Side-chain replacements in a nanobody against a Venturia ABM domain-containing protein

The target is an ABM domain-containing protein from Venturia.

Target sequence: MSTQSTIHITFELPPKSLPKFYNALKTLQQHVIAEPECVYFNCFELPKQPGKVRIVKIWNQDKKWRKEAQARKSYYEPFMRVVNALETKPKKVEALQPIEGFYFGR

Starting nanobody, numbered sequentially along the chain: QVQLQESGGGLVQAGGSLRLSCAASGNIIKRYSIGWYRQAPGKEREFVAAINPNGNTDYADSVKGRFTISRDNAKNTVYLQMNSLKPEDTAVYYCASDWGDYWGQGTQVTVSS

Modelled complex:
Amino acid sequence: MSTQSTIHITFELPPKSLPKFYNALKTLQQHVIAEPECVYFNCFELPKQPGKVRIVKIWNQDKKWRKEAQARKSYYEPFMRVVNALETKPKKVEALQPIEGFYFGR
Amino acid sequence: QVQLQESGGGLVQAGGSLRLSCAASGNIIKRYSIGWYRQAPGKEREFVAAINPNGNTDYADSVKGRFTISRDNAKNTVYLQMNSLKPEDTAVYYCASDWGDYWGQGTQVTVSS
Repeated sequence: MSTQSTIHITFELPPKSLPKFYNALKTLQQHVIAEPECVYFNCFELPKQPGKVRIVKIWNQDKKWRKEAQARKSYYEPFMRVVNALETKPKKVEALQPIEGFYFGR
Repeated sequence: QVQLQESGGGLVQAGGSLRLSCAASGNIIKRYSIGWYRQAPGKEREFVAAINPNGNTDYADSVKGRFTISRDNAKNTVYLQMNSLKPEDTAVYYCASDWGDYWGQGTQVTVSS
């Protein structure tokens, strides 16, 4: 049975604020990828939508673990303060359920 | 531990108004965005409105200009002011946090013709 959880978070930011956002995100990324449960972390722009940025995280733990772990991890706090000040709309968080048989990674 | 509790639902005539409240425990509205979602019978739950800790908002197109989301940090509460209500607004309304995935139990809103 799958014990992974996949999270997409889409941010809407003024394009001039992107350097500050990416700087804060780089610091968060170092903490996240140091966790043994982190399987994947990446950041994407959305073409033709200036200021829309998406991060994708995959954990080798289920949704319940992820929710509880995030509540205990203080390293999200500095990142969240930066994002809350910069975003023009509240971020959108989507939990995705993997479909069996499609995974491929190198 | 974080809890969210909705209140303010009820029966209202079309064209009327209601104000929903989402009372939170802990520091939830200082840390997370709070959103309102609704689900009518036989339909998927849909996004209605959200507000981040700094006061930035977003609305579904179907409610823009009629609904207003706001926050009161002293009371740790988020509000949804619903004006010009239509029968298609009939649903159970839920409040929820974004990153913590905390949800309330829902409050029924019924708009009669």

All structures and binding outcomes here are computed predictions, not measurements.

The first variant combines K30R and R31I in CDR1, where the binder's Lys30 grazes target Asn84 and its Arg31 forms a salt bridge with target Glu77. The modelled interface improves, and this variant becomes the running best. Ile31 packs against target Glu77 and Met80 and hydrogen-bonds through its backbone to Asn84, while binder Tyr32 also reaches Met80. Arg30 stays peripheral. Nonpolar cover over the methionine may outweigh the lost salt bridge, although neither replacement is tested alone.

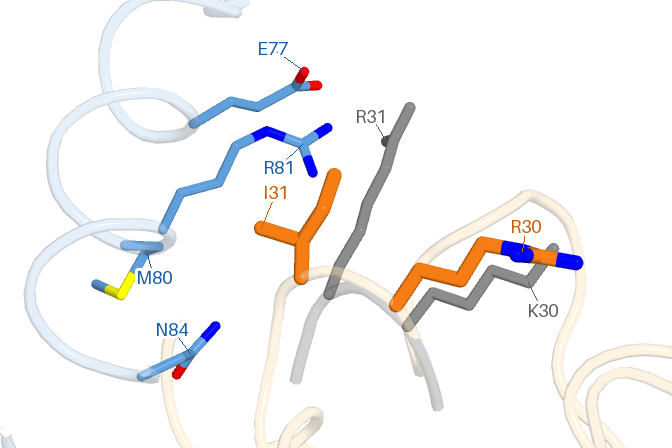
R31I and K30R, with old side chains in gray, new ones in orange, and target Glu77, Met80, Arg81 and Asn84 in blue. Dashes in these pictures mark polar contacts in a single prediction; some don't hold up in repeat predictions, and the text doesn't count them.

N54D and D98L alter Asn54 in CDR2, which rests on target Asn84, and Asp98 in CDR3, which pairs with target Lys91 and touches Val93. The variant scores far below the running best. The nanobody docks differently, with Leu98 against target Glu77, Met80 and Asn84, and Asp54 without a stable partner. Either the lost salt bridge or the new charge at position 54 could be responsible.

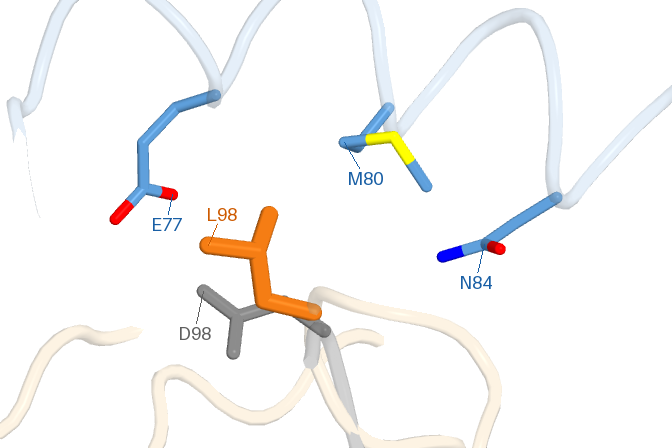
D98L near target Glu77, Met80 and Asn84, with the old binder laid onto the new pose.

G100E adds a side chain at a CDR3 glycine that lightly touches target Lys67 and Gln70. The predicted effect is neutral, and glycine stays. Glu100 packs against both residues and forms a salt bridge with target Arg66. Elsewhere, binder Phe47 gains contact with target Lys92 while binder Trp99 leaves target Ile9, so gains and losses may cancel.

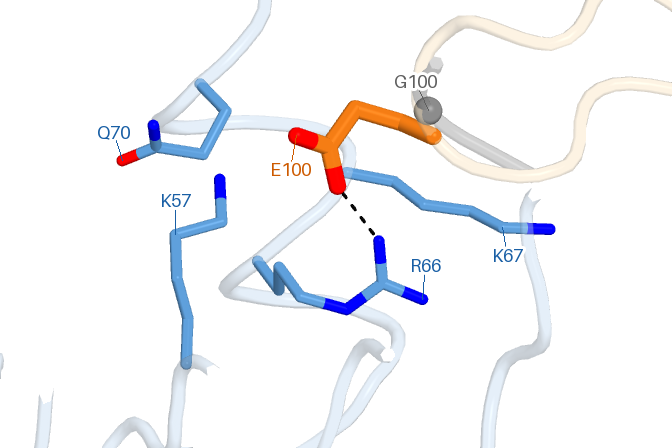
G100E with target Lys57, Arg66, Lys67 and Gln70.

N54S shortens the binder side chain resting on target Asn84. The variant scores level with the running best and is not kept. Ser54 hydrogen-bonds to the backbone of Asn84, and binder Asn56 to that of target Glu87. A small, neutral polar group appears to be an adequate substitute here.

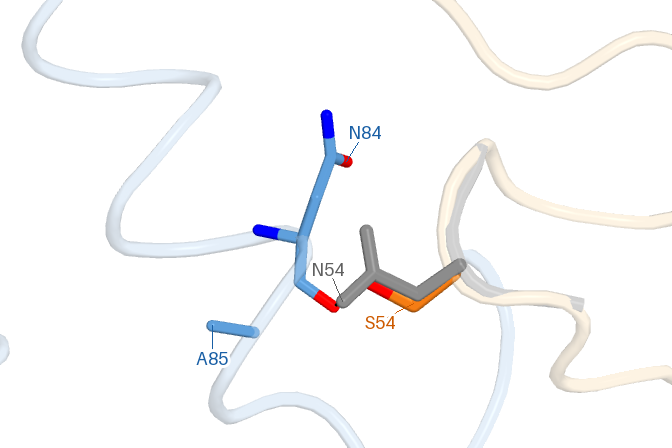
N54S beside target Asn84 and Ala85.

S33G removes a CDR1 side chain that only brushes target Glu87, Pro90 and Lys91. The modelled interface holds steady, and serine is retained. Gly33 has no lasting contact. Binder Phe47 and Asn56 gain contacts, but binder Asp98 now lies near the like-charged target Glu87, which may offset them.

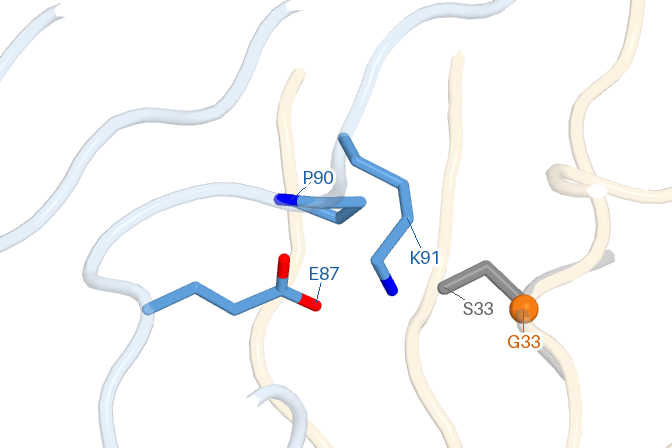
S33G with target Glu87, Pro90 and Lys91.

R30V and N54D replace Arg30, which grazes target Asn84, and Asn54, which packs against it. The pair is expected to hurt greatly and is discarded. Val30 makes no stable contact, while Asp54 still rests on Asn84, so the contacts do not explain the size of the drop. Both variants containing Asp54 fare badly, perhaps because a carboxylate is unwelcome near the backbone carbonyls at the end of a target helix, but neither isolates that replacement.

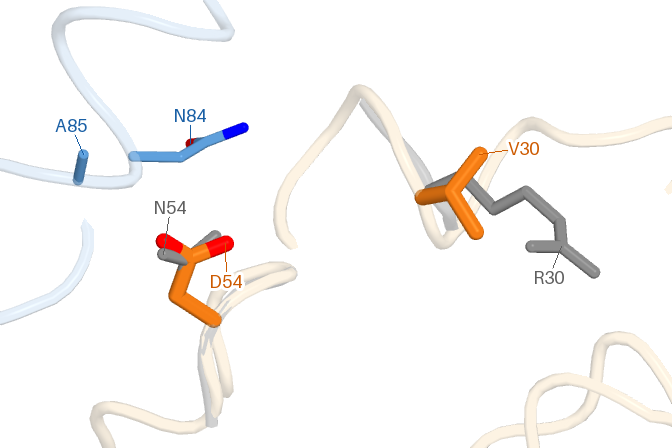
N54D and R30V with target Asn84 and Ala85.

N56K changes a CDR2 residue in loose contact with target Asn84, Glu87, Thr88 and Pro90. The predicted effect is positive, and Lys56 joins the running best. It hydrogen-bonds to the backbone of target Ala85 and Glu87, where a helix gives way to a loop. The C-terminal end of a helix exposes carbonyl oxygens and carries a partial negative charge, which probably suits a long side chain with a positive tip.

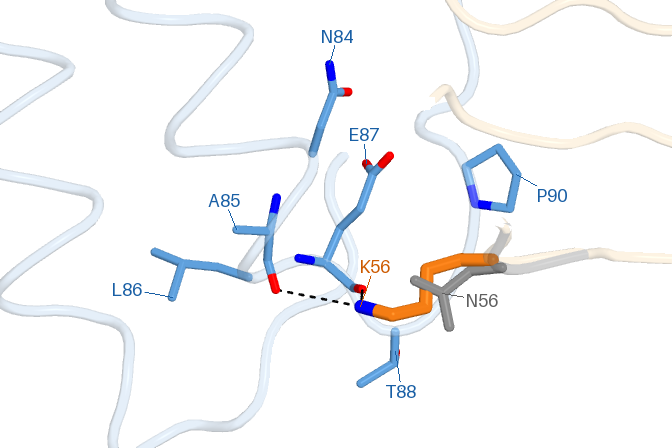
N56K with target Asn84, Ala85, Leu86, Glu87, Thr88 and Pro90.

I31L substitutes an isomer for the isoleucine lying on target Glu77 and Met80. The prediction hardly moves, so Ile31 stays. Leu31 keeps the backbone hydrogen bond to target Asn84 and packs against Glu77 and Arg81, while binder Trp99 and Tyr102 lose their packing with target Gln70 and Lys67, respectively. Either branched hydrophobic side chain seems to fit.

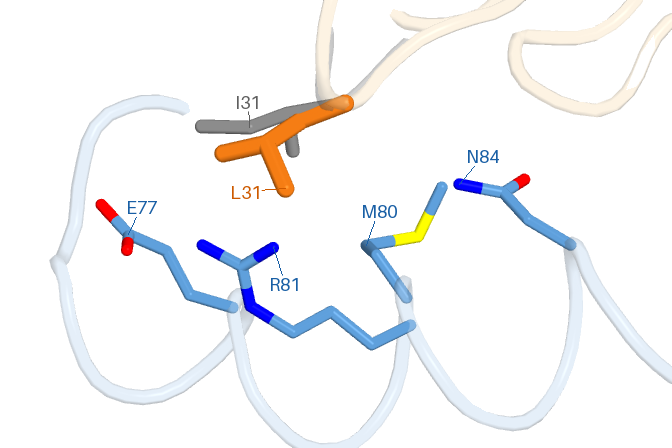
I31L with target Glu77, Met80, Arg81 and Asn84.

P53S and D101Q replace Pro53, which leans on target Asn84, and Asp101, which forms a salt bridge with target Lys63. Together they are expected to make little difference, and neither is carried forward. Ser53 hydrogen-bonds to Asn84, and Gln101 lies against target Lys67, Ala71 and Arg72. Binder Trp99 and Tyr102 also exchange some contacts, suggesting that CDR3 has alternative arrangements of similar merit.

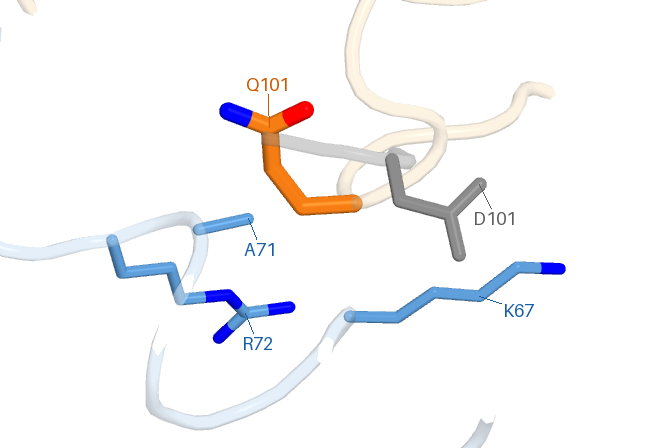
D101Q near target Lys67, Ala71 and Arg72, with the old binder laid onto the new pose.

T57N and Y102T alter Thr57, at the fringe of target Lys89 and Pro90, and Tyr102, which packs against target Lys67. The variant scores about the same as the running best and is set aside. Asn57 remains marginal and Thr102 has no steady partner, but binder Asp101 forms a salt bridge with Lys67, possibly compensating for the missing ring.

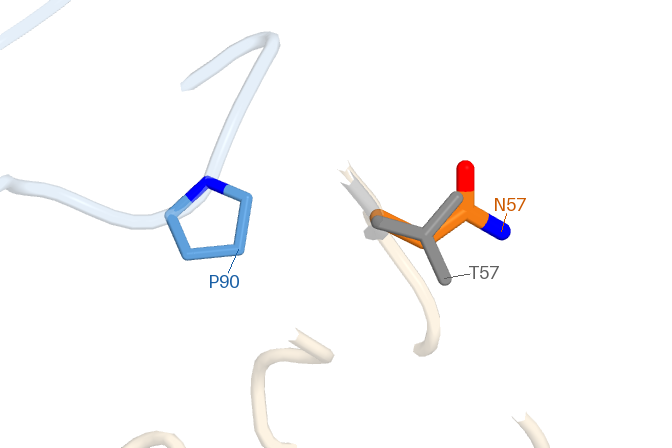
T57N beside target Pro90.

I31L and K56N change Ile31, on target Glu77 and Met80, and Lys56, bonded to the backbone of target Ala85 and Glu87. The modelled interface deteriorates, and the running best stands. Leu31 preserves the isoleucine's contacts, but Asn56 bonds only to Glu87, and binder Trp99 loses its packing with target Gln70. Because I31L alone is neutral, the decline probably reflects the loss of the lysine's reach and charge.

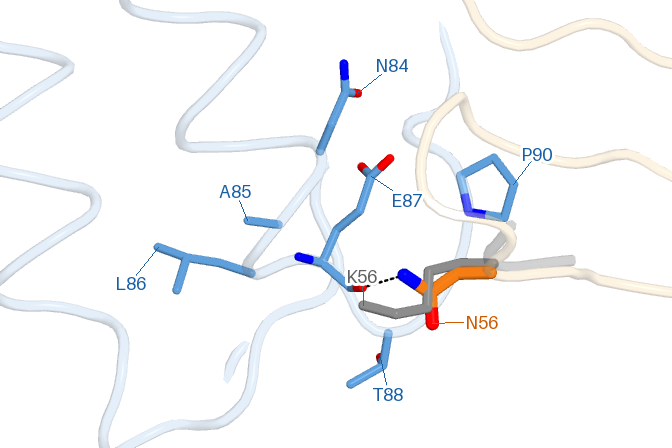
K56N with target Asn84, Ala85, Leu86, Glu87, Thr88 and Pro90.

N52K replaces a CDR2 asparagine that hydrogen-bonds to target Glu87 and the Asn84 backbone and packs against Pro90. The predicted effect is strongly negative, and Asn52 is retained. The variant cannot be placed reliably on the target, so its contacts are unknown. Lysine is plausibly too long for this site and unable to reproduce the amide's hydrogen bonds, despite the nearby glutamate.

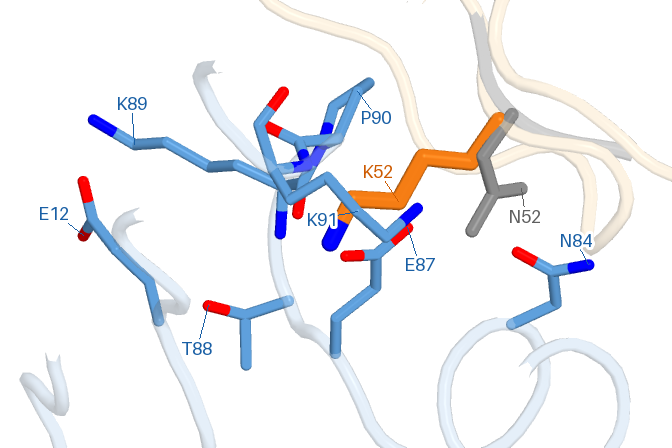
N52K laid onto the earlier design's pose, with target residues including Asn84, Glu87, Pro90 and Lys91.

Y102F removes the hydroxyl from the binder ring lying against target Lys67. The modelled interface is essentially unchanged, and tyrosine stays. Phe102 packs against the same lysine, which suggests that the hydroxyl contributes little.

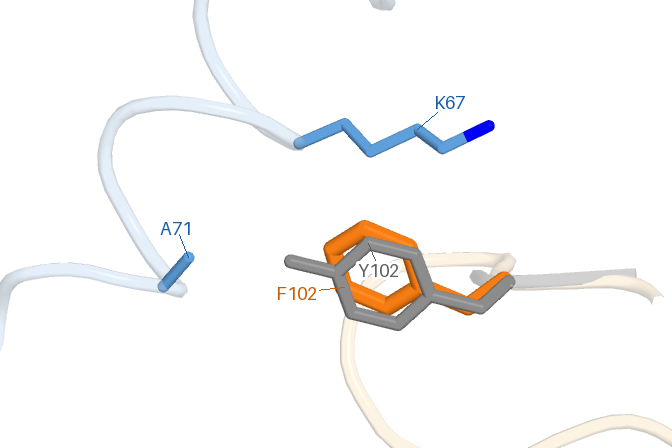
Y102F with target Lys67 and Ala71.

I51V trims a CDR2 residue that just reaches target Pro90. The replacement is expected neither to help nor to hurt and is not adopted. Val51 makes the same glancing contact, consistent with a minor role at the interface.

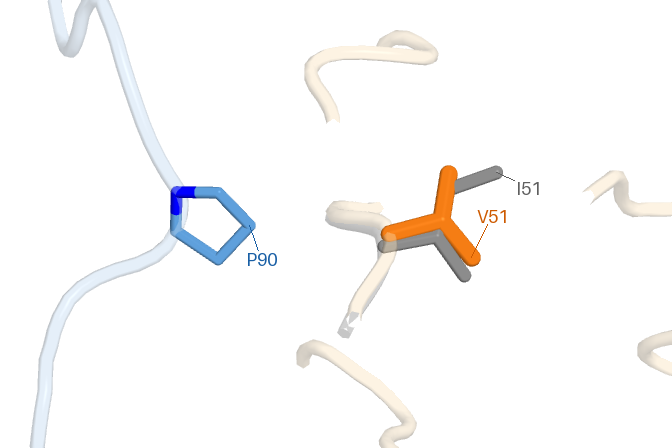
I51V beside target Pro90.

R30M removes the charge from the binder residue grazing target Asn84. This variant ties with the running best, which keeps Arg30. Met30 is equally peripheral. Binder Trp99 trades its packing with target Gln70 for a hydrogen bond to the Ala71 backbone, and binder Tyr102 bonds to target Arg72. Arginine seems dispensable at position 30, indirectly pointing to R31I as the source of the first gain.

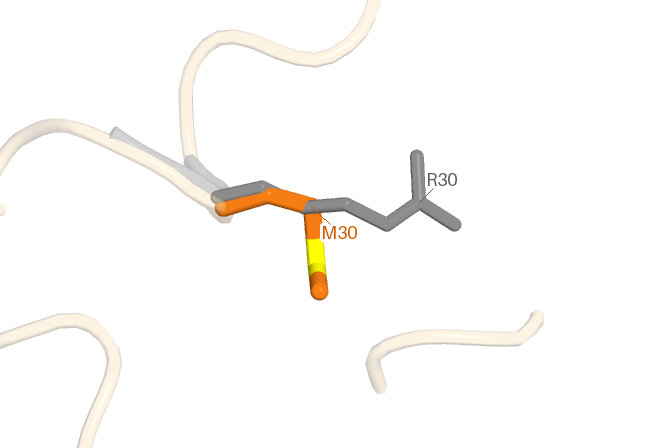
R30M, with no target residue close enough to be drawn.

P53G removes the proline ring resting on target Asn84. The predicted effect is negligible, and proline is kept. Gly53 only skims Asn84, but binder Asn52 now packs against that residue and may make up the difference.

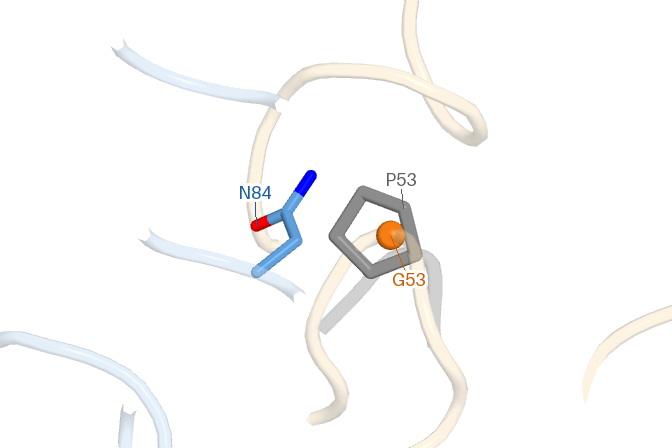
P53G beside target Asn84.

Y32W enlarges the CDR1 aromatic residue that packs against target Met80. The variant scores on a par with the running best and is not taken up. Trp32 leaves Met80 and only brushes target Ala71, so the tyrosine's contact appears not to be essential.

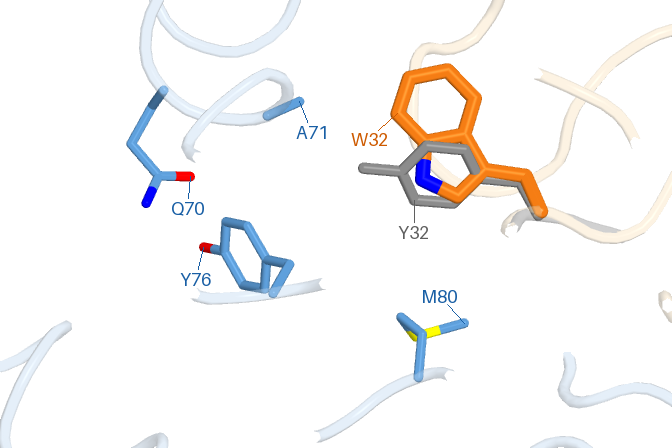
Y32W with target Gln70, Ala71, Tyr76 and Met80.

The overall best design carries K30R, R31I and N56K. It scores far above the starting nanobody, and its interface is predicted with confidence.

Final sequence: QVQLQESGGGLVQAGGSLRLSCAASGNIIRIYSIGWYRQAPGKEREFVAAINPNGKTDYADSVKGRFTISRDNAKNTVYLQMNSLKPEDTAVYYCASDWGDYWGQGTQVTVSS

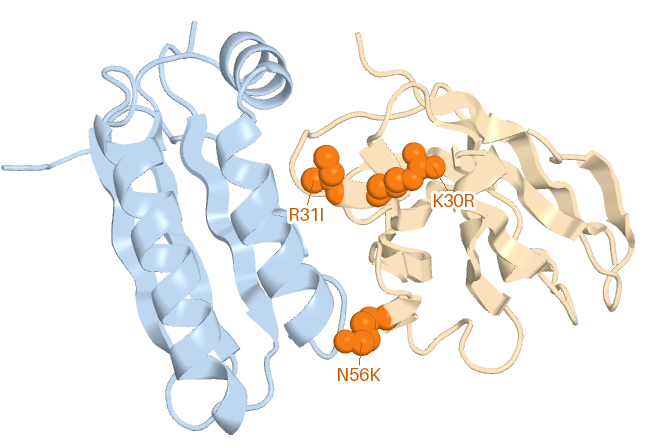
The final complex, with the target in pale blue, the binder in pale orange and the side chains that differ from the start as orange spheres.

The predictions favor a binder that engages the target's helical surface from Glu77 to Leu86 and the loop after it. In CDR2, they favor a compact asparagine at position 52, bonded to target Asn84 and Glu87, and a lysine at 56 that reaches the backbone at the helix end. Position 54 suits a small neutral residue, asparagine or serine. In CDR1, the favored designs have isoleucine or leucine at 31, beside target Glu77 and Met80.

The modelled interface also rests on binder Trp99, set among target Ile9, Gln70, Tyr76, Met80 and Lys91, and on binder Asp58 and Asp98, paired with target Lys92 and Lys91. Binder Phe47 and Ala50 add packing against target Lys92 and Pro90. None of these is varied alone, so the case for keeping them is mainly structural. Binder positions 32, 33, 51, 53, 57 and 100 to 102 tolerate the replacements tried without benefit, even when a new salt bridge forms, and position 30 accepts methionine. The predictions argue against lysine at 52 and a return to asparagine at 56. Less certainly, because the evidence comes from paired replacements, they also argue against aspartate at 54 and the accompanying Leu98 or Val30.